Interviewer: The target is the catabolite repression protein HPr from Eubacteriales.

Its sequence is: MIKTPVVVRHSKGLDGRPIALLVQEASQYVSQIHIMVNGKKINAKSIMGMMSLSLAEGEELTVVTEGDDEKKAAEGIKTFFTKVKQ

The starting minibinder is: MSHAEFFREFKRRSSPEVLRDFYREFPREMAELDEAYRRGVNRREMARLMEKYDRAFLRFLLRVLQ

The predicted pose of the binder on its target:
Amino acid sequence: MIKTPVVVRHSKGLDGRPIALLVQEASQYVSQIHIMVNGKKINAKSIMGMMSLSLAEGEELTVVTEGDDEKKAAEGIKTFFTKVKQ
Amino acid sequence: MSHAEFFREFKRRSSPEVLRDFYREFPREMAELDEAYRRGVNRREMARLMEKYDRAFLRFLLRVLQ
């Protein structure tokens, strides 16, 4: 199990499109993936769960990954939150 | 956060256009979720309904938001 602290770097905010892409990527990993933010623990593979979150620029969260590919999952999900996608 | 809260926040945070598209594409599914939320079904039942439709909702969003 890996816990990865992340600060959200999305100046335009995260809406349905980026969130759907995140859930799609999370679903490619076999590890369990949760986002811990503001006392909430959300399954990153659930679109309704993830779209329920308010993730503004500068928001602090923790990515929790557990499974065979937990390192790859942690890095992939962290990259999503910290870099603008072209 | 309970699964009922997830459904409420999903609707609240979706844009009006996206939400209208959901009711157009999934009229029965959204009606079932709305009724379950209003009735205050237990946590396990709400989770089962959301899980049942989650993949279809994801595929729809990926298609319309590209």
């Amino acid at each position: 199990m890996i816990k990865t602290p992340v600060v959200v770097r999305h100046s335009k905010g995260l809406d349905g499109r980026p969130i759907a892409l995140l859930v799609q990527e999370a679903s490619q990993y076999v590890s369990q993936i949760h986002i811990m933010v503001n006392g909430k623990k959300i399954n990153a593979k659930s679109i309704m769960g993830m779209m329920s979150l308010s993730l503004a620029e500068g928001e602090e969260l923790t990515v929790v990954t557990e499974g065979d590919d937990e390192k790859k999952a942690a890095e992939g999900i962290k990259t999503f939150f910290t870099k603008v996608k072209q | 956060m309970s699964h009922a809260e997830f459904f409420r926040e999903f609707k609240r945070r979706s844009s009006p256009e996206v939400l209208r598209d959901f009711y157009r594409e999934f009229p029965r599914e959204m009606a079932e979720l709305d009724e379950a939320y209003r009735r205050g079904v237990n946590r396990r039942e709400m989770a089962r309904l959301m899980e049942k439709y989650d993949r279809a909702f994801l595929r729809f969003l990926l298609r319309v938001l590209q």

Designer: All structures and binding outcomes here are computer predictions, not measurements.

Interviewer: What does Leu62→Lys do in the binder's fourth helix?

Designer: It ranks far lower than the start. Leu62 rests against the target's Ala20 and Gln24. The lysine variant has no reliable pose, so I can only infer that a charge suits this spot poorly.

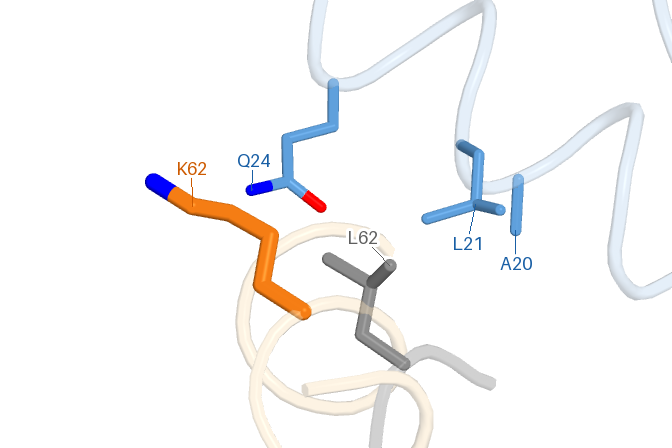
Leu62→Lys, with the old side chain in gray, the new one in orange, and target residues Ala20, Leu21 and Gln24 in blue. These views use one predicted model apiece and draw its polar contacts as dashes; the description keeps to bonds found in a majority of the models.

Interviewer: And Phe57→Leu, in the same helix?

Designer: The modelled interaction gets weaker. Phe57 lies against the target's Met48. A smaller leucine may cover that methionine less well, though its placement is uncertain.

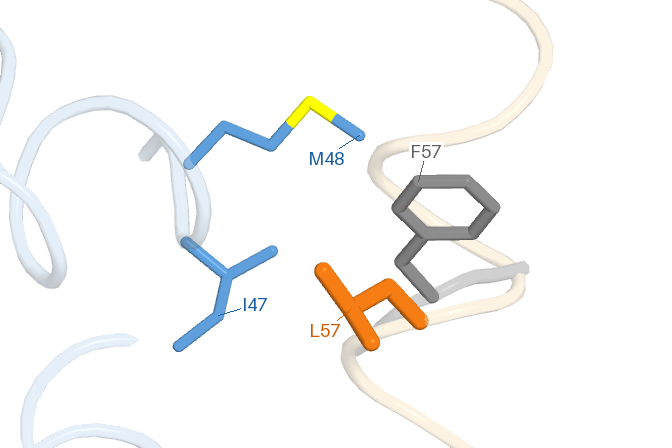
Phe57→Leu beside target residues Ile47 and Met48.

Interviewer: What about an aromatic ring at 62, Leu62→Phe?

Designer: That is predicted to be strongly deleterious. No trustworthy pose emerges, but the ring may be too bulky for leucine's place by the target's Ala20 and Gln24. Being hydrophobic is apparently not enough.

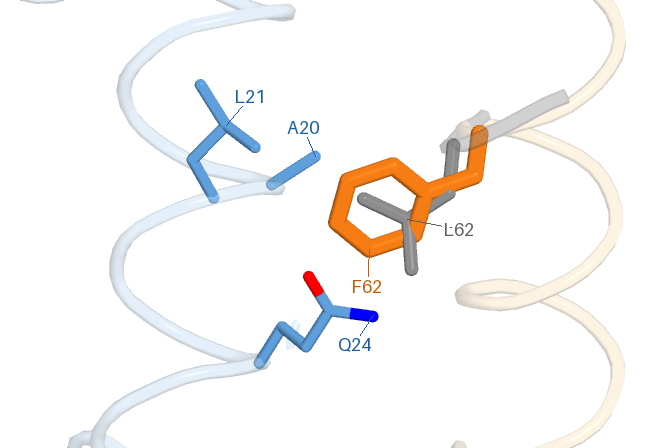
Leu62→Phe with target residues Ala20, Leu21 and Gln24.

Interviewer: How does Arg13→Thr fare in the first helix?

Designer: It ranks about level, so the start remains the best design so far. Arginine touches the target's Leu53 and Ser54, hydrogen-bonding to the former's backbone and to the serine. Threonine bonds to the backbone of target Met51 instead, which may compensate.

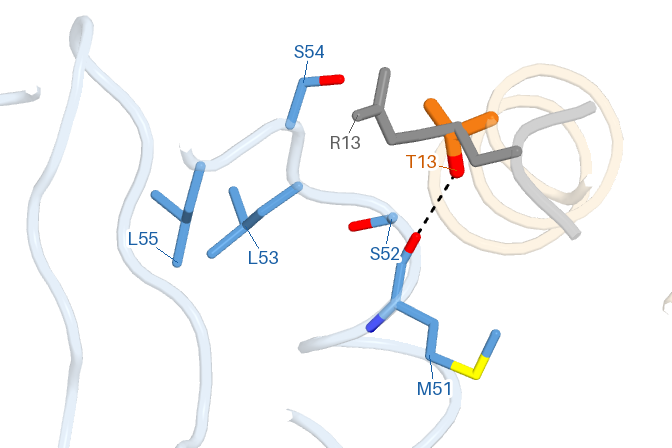
Arg13→Thr with the target stretch from Met51 to Leu55.

Interviewer: And Phe6→Gln, also in that helix?

Designer: This variant ranks far higher and becomes the best design so far. Glutamine keeps phenylalanine's contacts with the target's Ile42 and Ser52 and adds Gly49, while the binder's Met1 now reaches Ile42 too. A slender, flexible side chain with a polar tip may fit this partly polar surface better than a ring.

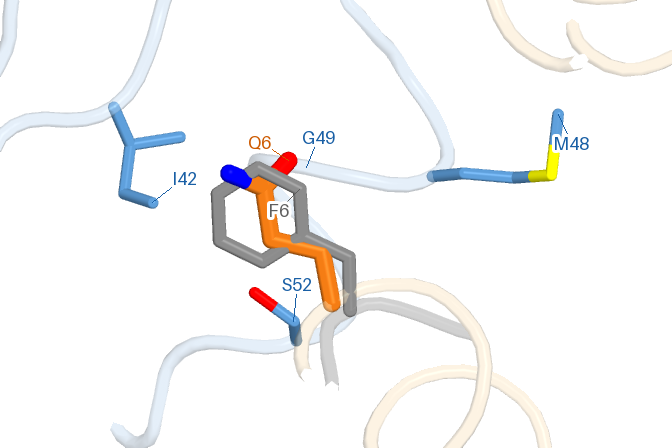
Phe6→Gln among target residues Ile42, Met48, Gly49 and Ser52.

Interviewer: With Gln6 in place, what does Leu62→Gly do?

Designer: It weakens the modelled interaction. Leucine here covers the target's Ala20, Leu21 and Gln24, whereas glycine only grazes Gln24. Removing the side chain gives up that packing and may also loosen the helix.

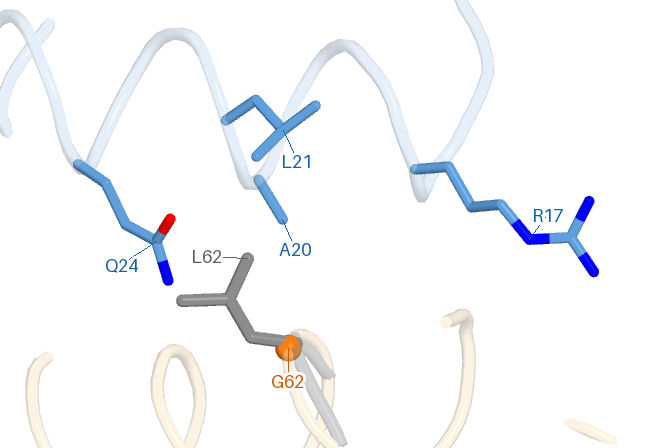
Leu62→Gly opposite target residues Arg17, Ala20, Leu21 and Gln24.

Interviewer: What about Ser14→Glu, in the loop after the first helix?

Designer: It ranks lower. Both residues merely brush the target's Met51, and the binder's Leu61 loses its contact with that methionine. A charge may be unwelcome beside this nonpolar side chain.

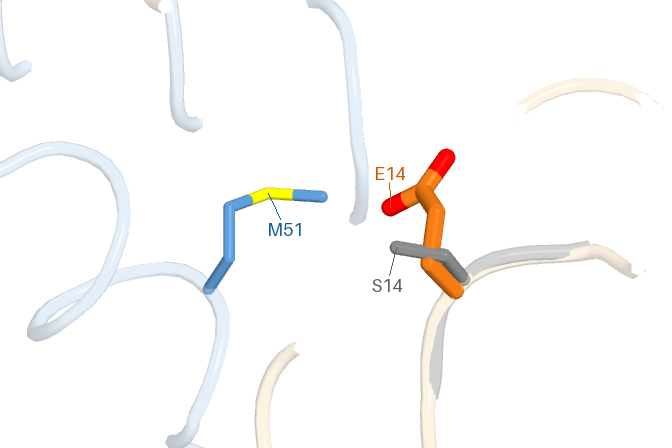
Ser14→Glu near the target's Met51.

Interviewer: Back in the fourth helix, how does Met50→Trp turn out?

Designer: The modelled interaction gets much weaker. Tryptophan still touches the target's Met48, as methionine does, and even adds a hydrogen bond to target Ser46. The contacts don't explain the drop, though the large ring may be hard to accommodate.

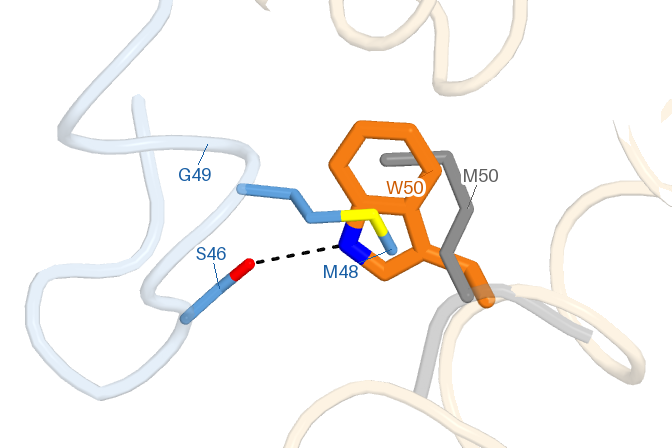
Met50→Trp with target residues Ser46, Met48 and Gly49.

Interviewer: And Phe57→Ile?

Designer: It is predicted to be deleterious, although isoleucine keeps the contact with target Met48 and adds Ile47. Since leucine also ranks lower here, I infer that a broad aromatic face suits the methionine better than a branched aliphatic chain.

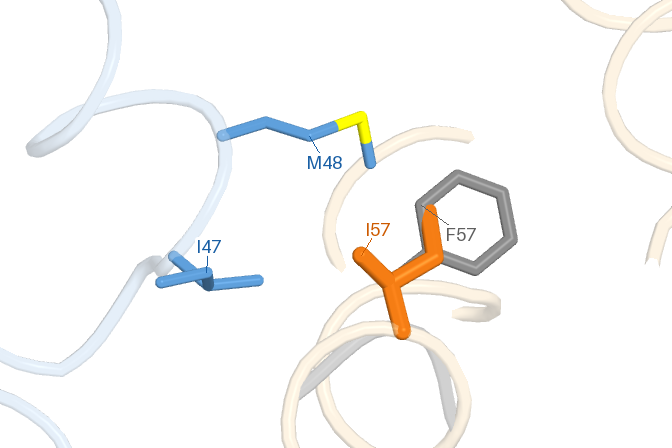
Phe57→Ile beside target residues Ile47 and Met48.

Interviewer: What happens one turn along, with Leu61→Phe?

Designer: That variant ranks lower. Either residue meets the target's Ile47 and Met51, but other contacts shift. The binder's Asp54 loses hydrogen bonds to target Ser46 and the Met48 backbone, and binder Gln6 leaves target Ser52, while binder Arg13 gains a bond to target Ser54. The larger ring may nudge the whole interface.

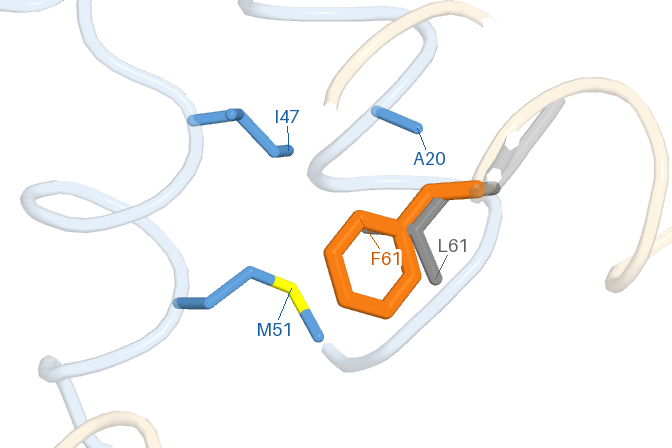
Leu61→Phe with target residues Ala20, Ile47 and Met51.

Interviewer: Gln6→Asn shortens the side chain by one carbon. What follows?

Designer: It ranks far lower. Glutamine spans the target's Ile42, Gly49 and Ser52, but asparagine reaches only Ser52. The binder's Met1 and Leu33 also lose touch with target Ile42 and Met48, respectively. The amide seems to need glutamine's reach.

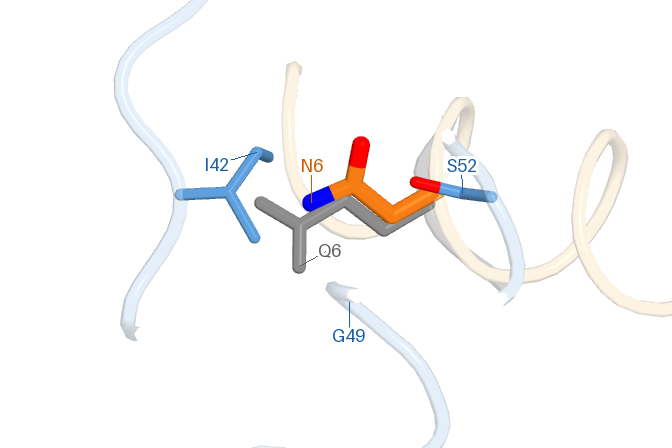
Gln6→Asn with target residues Ile42, Gly49 and Ser52.

Interviewer: How about Ser14→Leu?

Designer: The modelled interaction gets stronger, making this the best design so far. Like serine, leucine hardly meets the target's Met51. Binder Leu61 loses its Met51 contact, just as with glutamate, so that loss cannot explain the opposite outcomes. A nonpolar residue may suit these surroundings, but the contacts don't settle it.

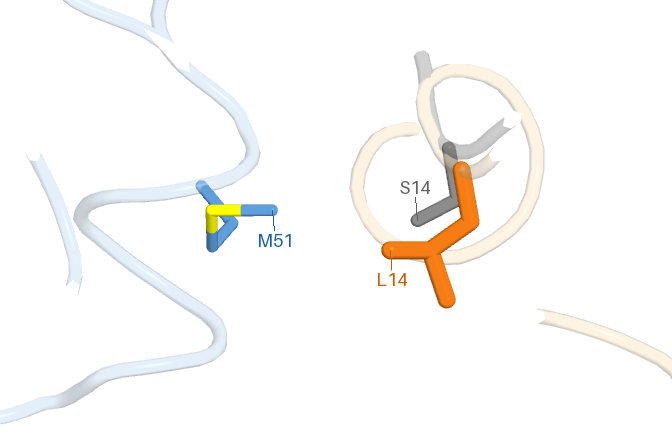
Ser14→Leu near the target's Met51.

Interviewer: Carrying Gln6 and Leu14, what does Leu58→Ile do?

Designer: It is predicted to be neutral, so leucine stays. Isoleucine keeps the target's Val23 and Ile47 but gives up Ala20 and Gln24. Binder Asp54 loses its contacts with target Ser46 and its bond to the Met48 backbone, while binder Leu62 picks up target Arg17. Lost contacts do not always mean a lower rank.

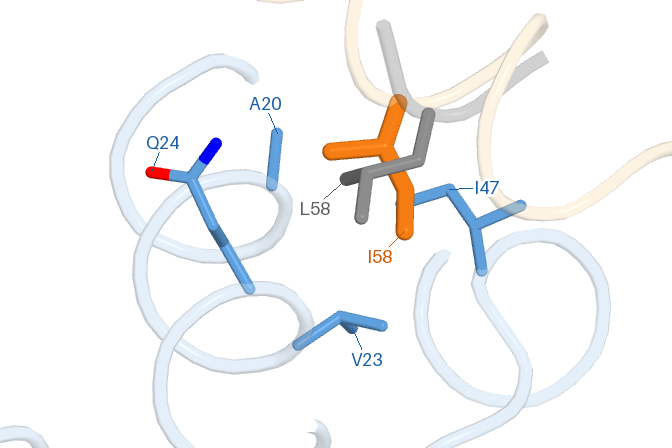
Leu58→Ile among target residues Ala20, Val23, Gln24 and Ile47.

Interviewer: And Phe10→Tyr, in the first helix?

Designer: It ranks lower. Both rings sit against the target's Met48 and Met51, so the contacts show no cause. Possibly the added hydroxyl is costly to bury beside two methionines.

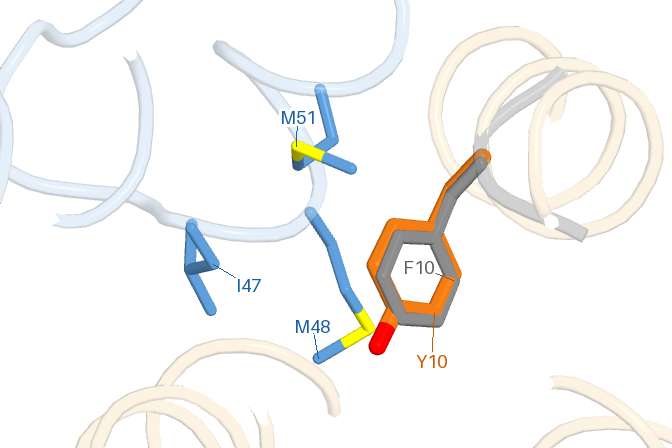
Phe10→Tyr with target residues Ile47, Met48 and Met51.

Interviewer: What comes of Asp54→Asn, in the fourth helix?

Designer: The swap is predicted to be beneficial and joins the best design so far. Aspartate lies against the target's Ser46 and Ile47, hydrogen-bonding to Ser46 and the backbones of Ile47 and Met48. Asparagine bonds to the backbones of Lys45 and Ile47. Its amide can donate as well as accept hydrogen bonds, and is probably easier to bury than a charge.

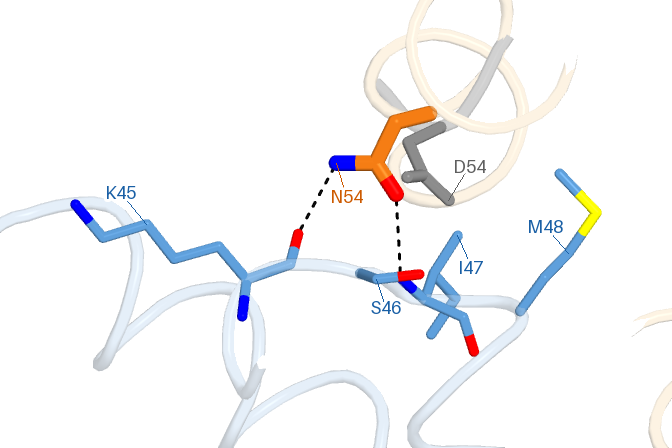
Asp54→Asn with target residues Lys45, Ser46, Ile47 and Met48.

Interviewer: What about Leu65→Tyr, near the binder's C terminus?

Designer: The ranking is essentially unchanged, and leucine stays. Tyrosine still lies on the target's Gly16 and Arg17, although the binder backbone at 62 and 65 no longer hydrogen-bonds to Arg17. This end of the interface seems able to take a ring.

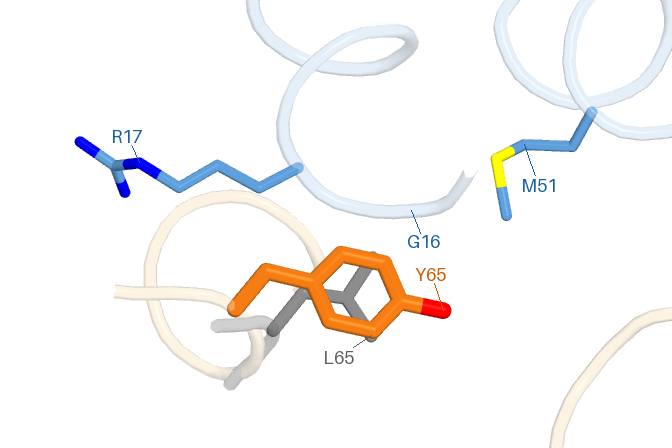
Leu65→Tyr with target residues Gly16, Arg17 and Met51.

Interviewer: And His3→Lys, in the first helix?

Designer: It is predicted to be neutral and is not kept. Neither residue makes lasting contact with the target, which probably explains why.

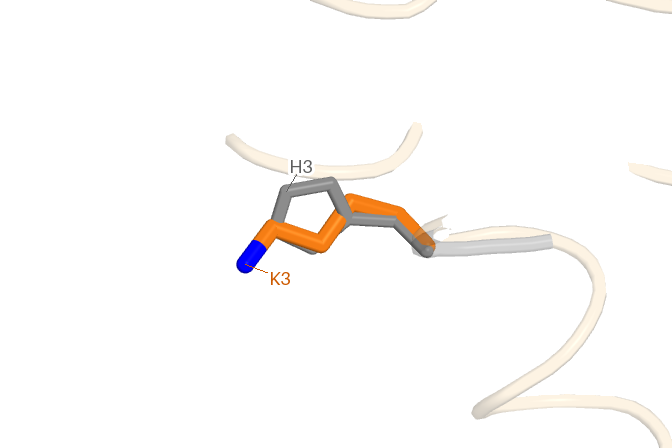
His3→Lys, with no target residue near enough to be drawn.

Interviewer: Which design ranks highest overall?

Designer: The one carrying Phe6→Gln/Ser14→Leu/Asp54→Asn. It ranks far higher than the start, and its interface is predicted with confidence.

Its sequence is: MSHAEQFREFKRRLSPEVLRDFYREFPREMAELDEAYRRGVNRREMARLMEKYNRAFLRFLLRVLQ

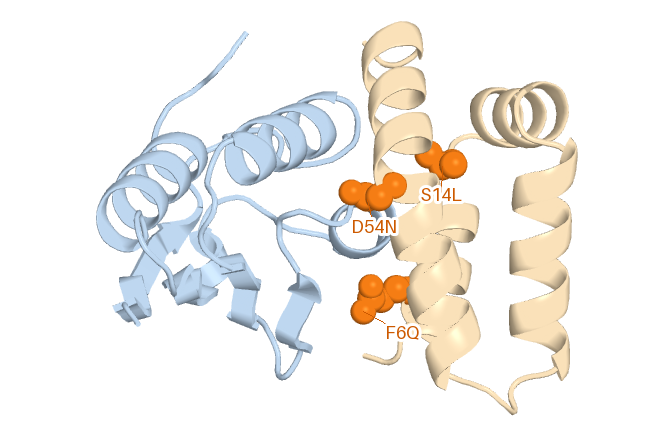
The final complex, with the target in pale blue, the binder in pale orange, and the side chains of Gln6, Leu14 and Asn54 as orange spheres.

Interviewer: So what does this target want from a binder?

Designer: The predictions favor a well-fitted nonpolar cover over its Ile47, Met48 and Met51. The binder's Phe10, Leu33, Met50 and Phe57 gather around Met48, while its Leu58 and Leu61 meet Ile47. Among the residues compared, phenylalanine is preferred at 10 and 57, methionine at 50, and leucine at 61 and also at 62, which faces the target's Ala20, Leu21 and Gln24.

Around that core, they favor neutral amides: glutamine at binder position 6, long enough to reach target Ile42 and Gly49, and asparagine at 54, bonding to the target backbone. Leucine is preferred at 14, for less clear reasons. Positions 3, 13, 58 and 65 each tolerate the one alternative considered.

They argue against lysine at 62 or glutamate at 14, bulky rings at 50, 61 or 62, phenylalanine at 6, a hydroxyl on the ring at 10, and trimming Gln6, Phe57 or Leu62.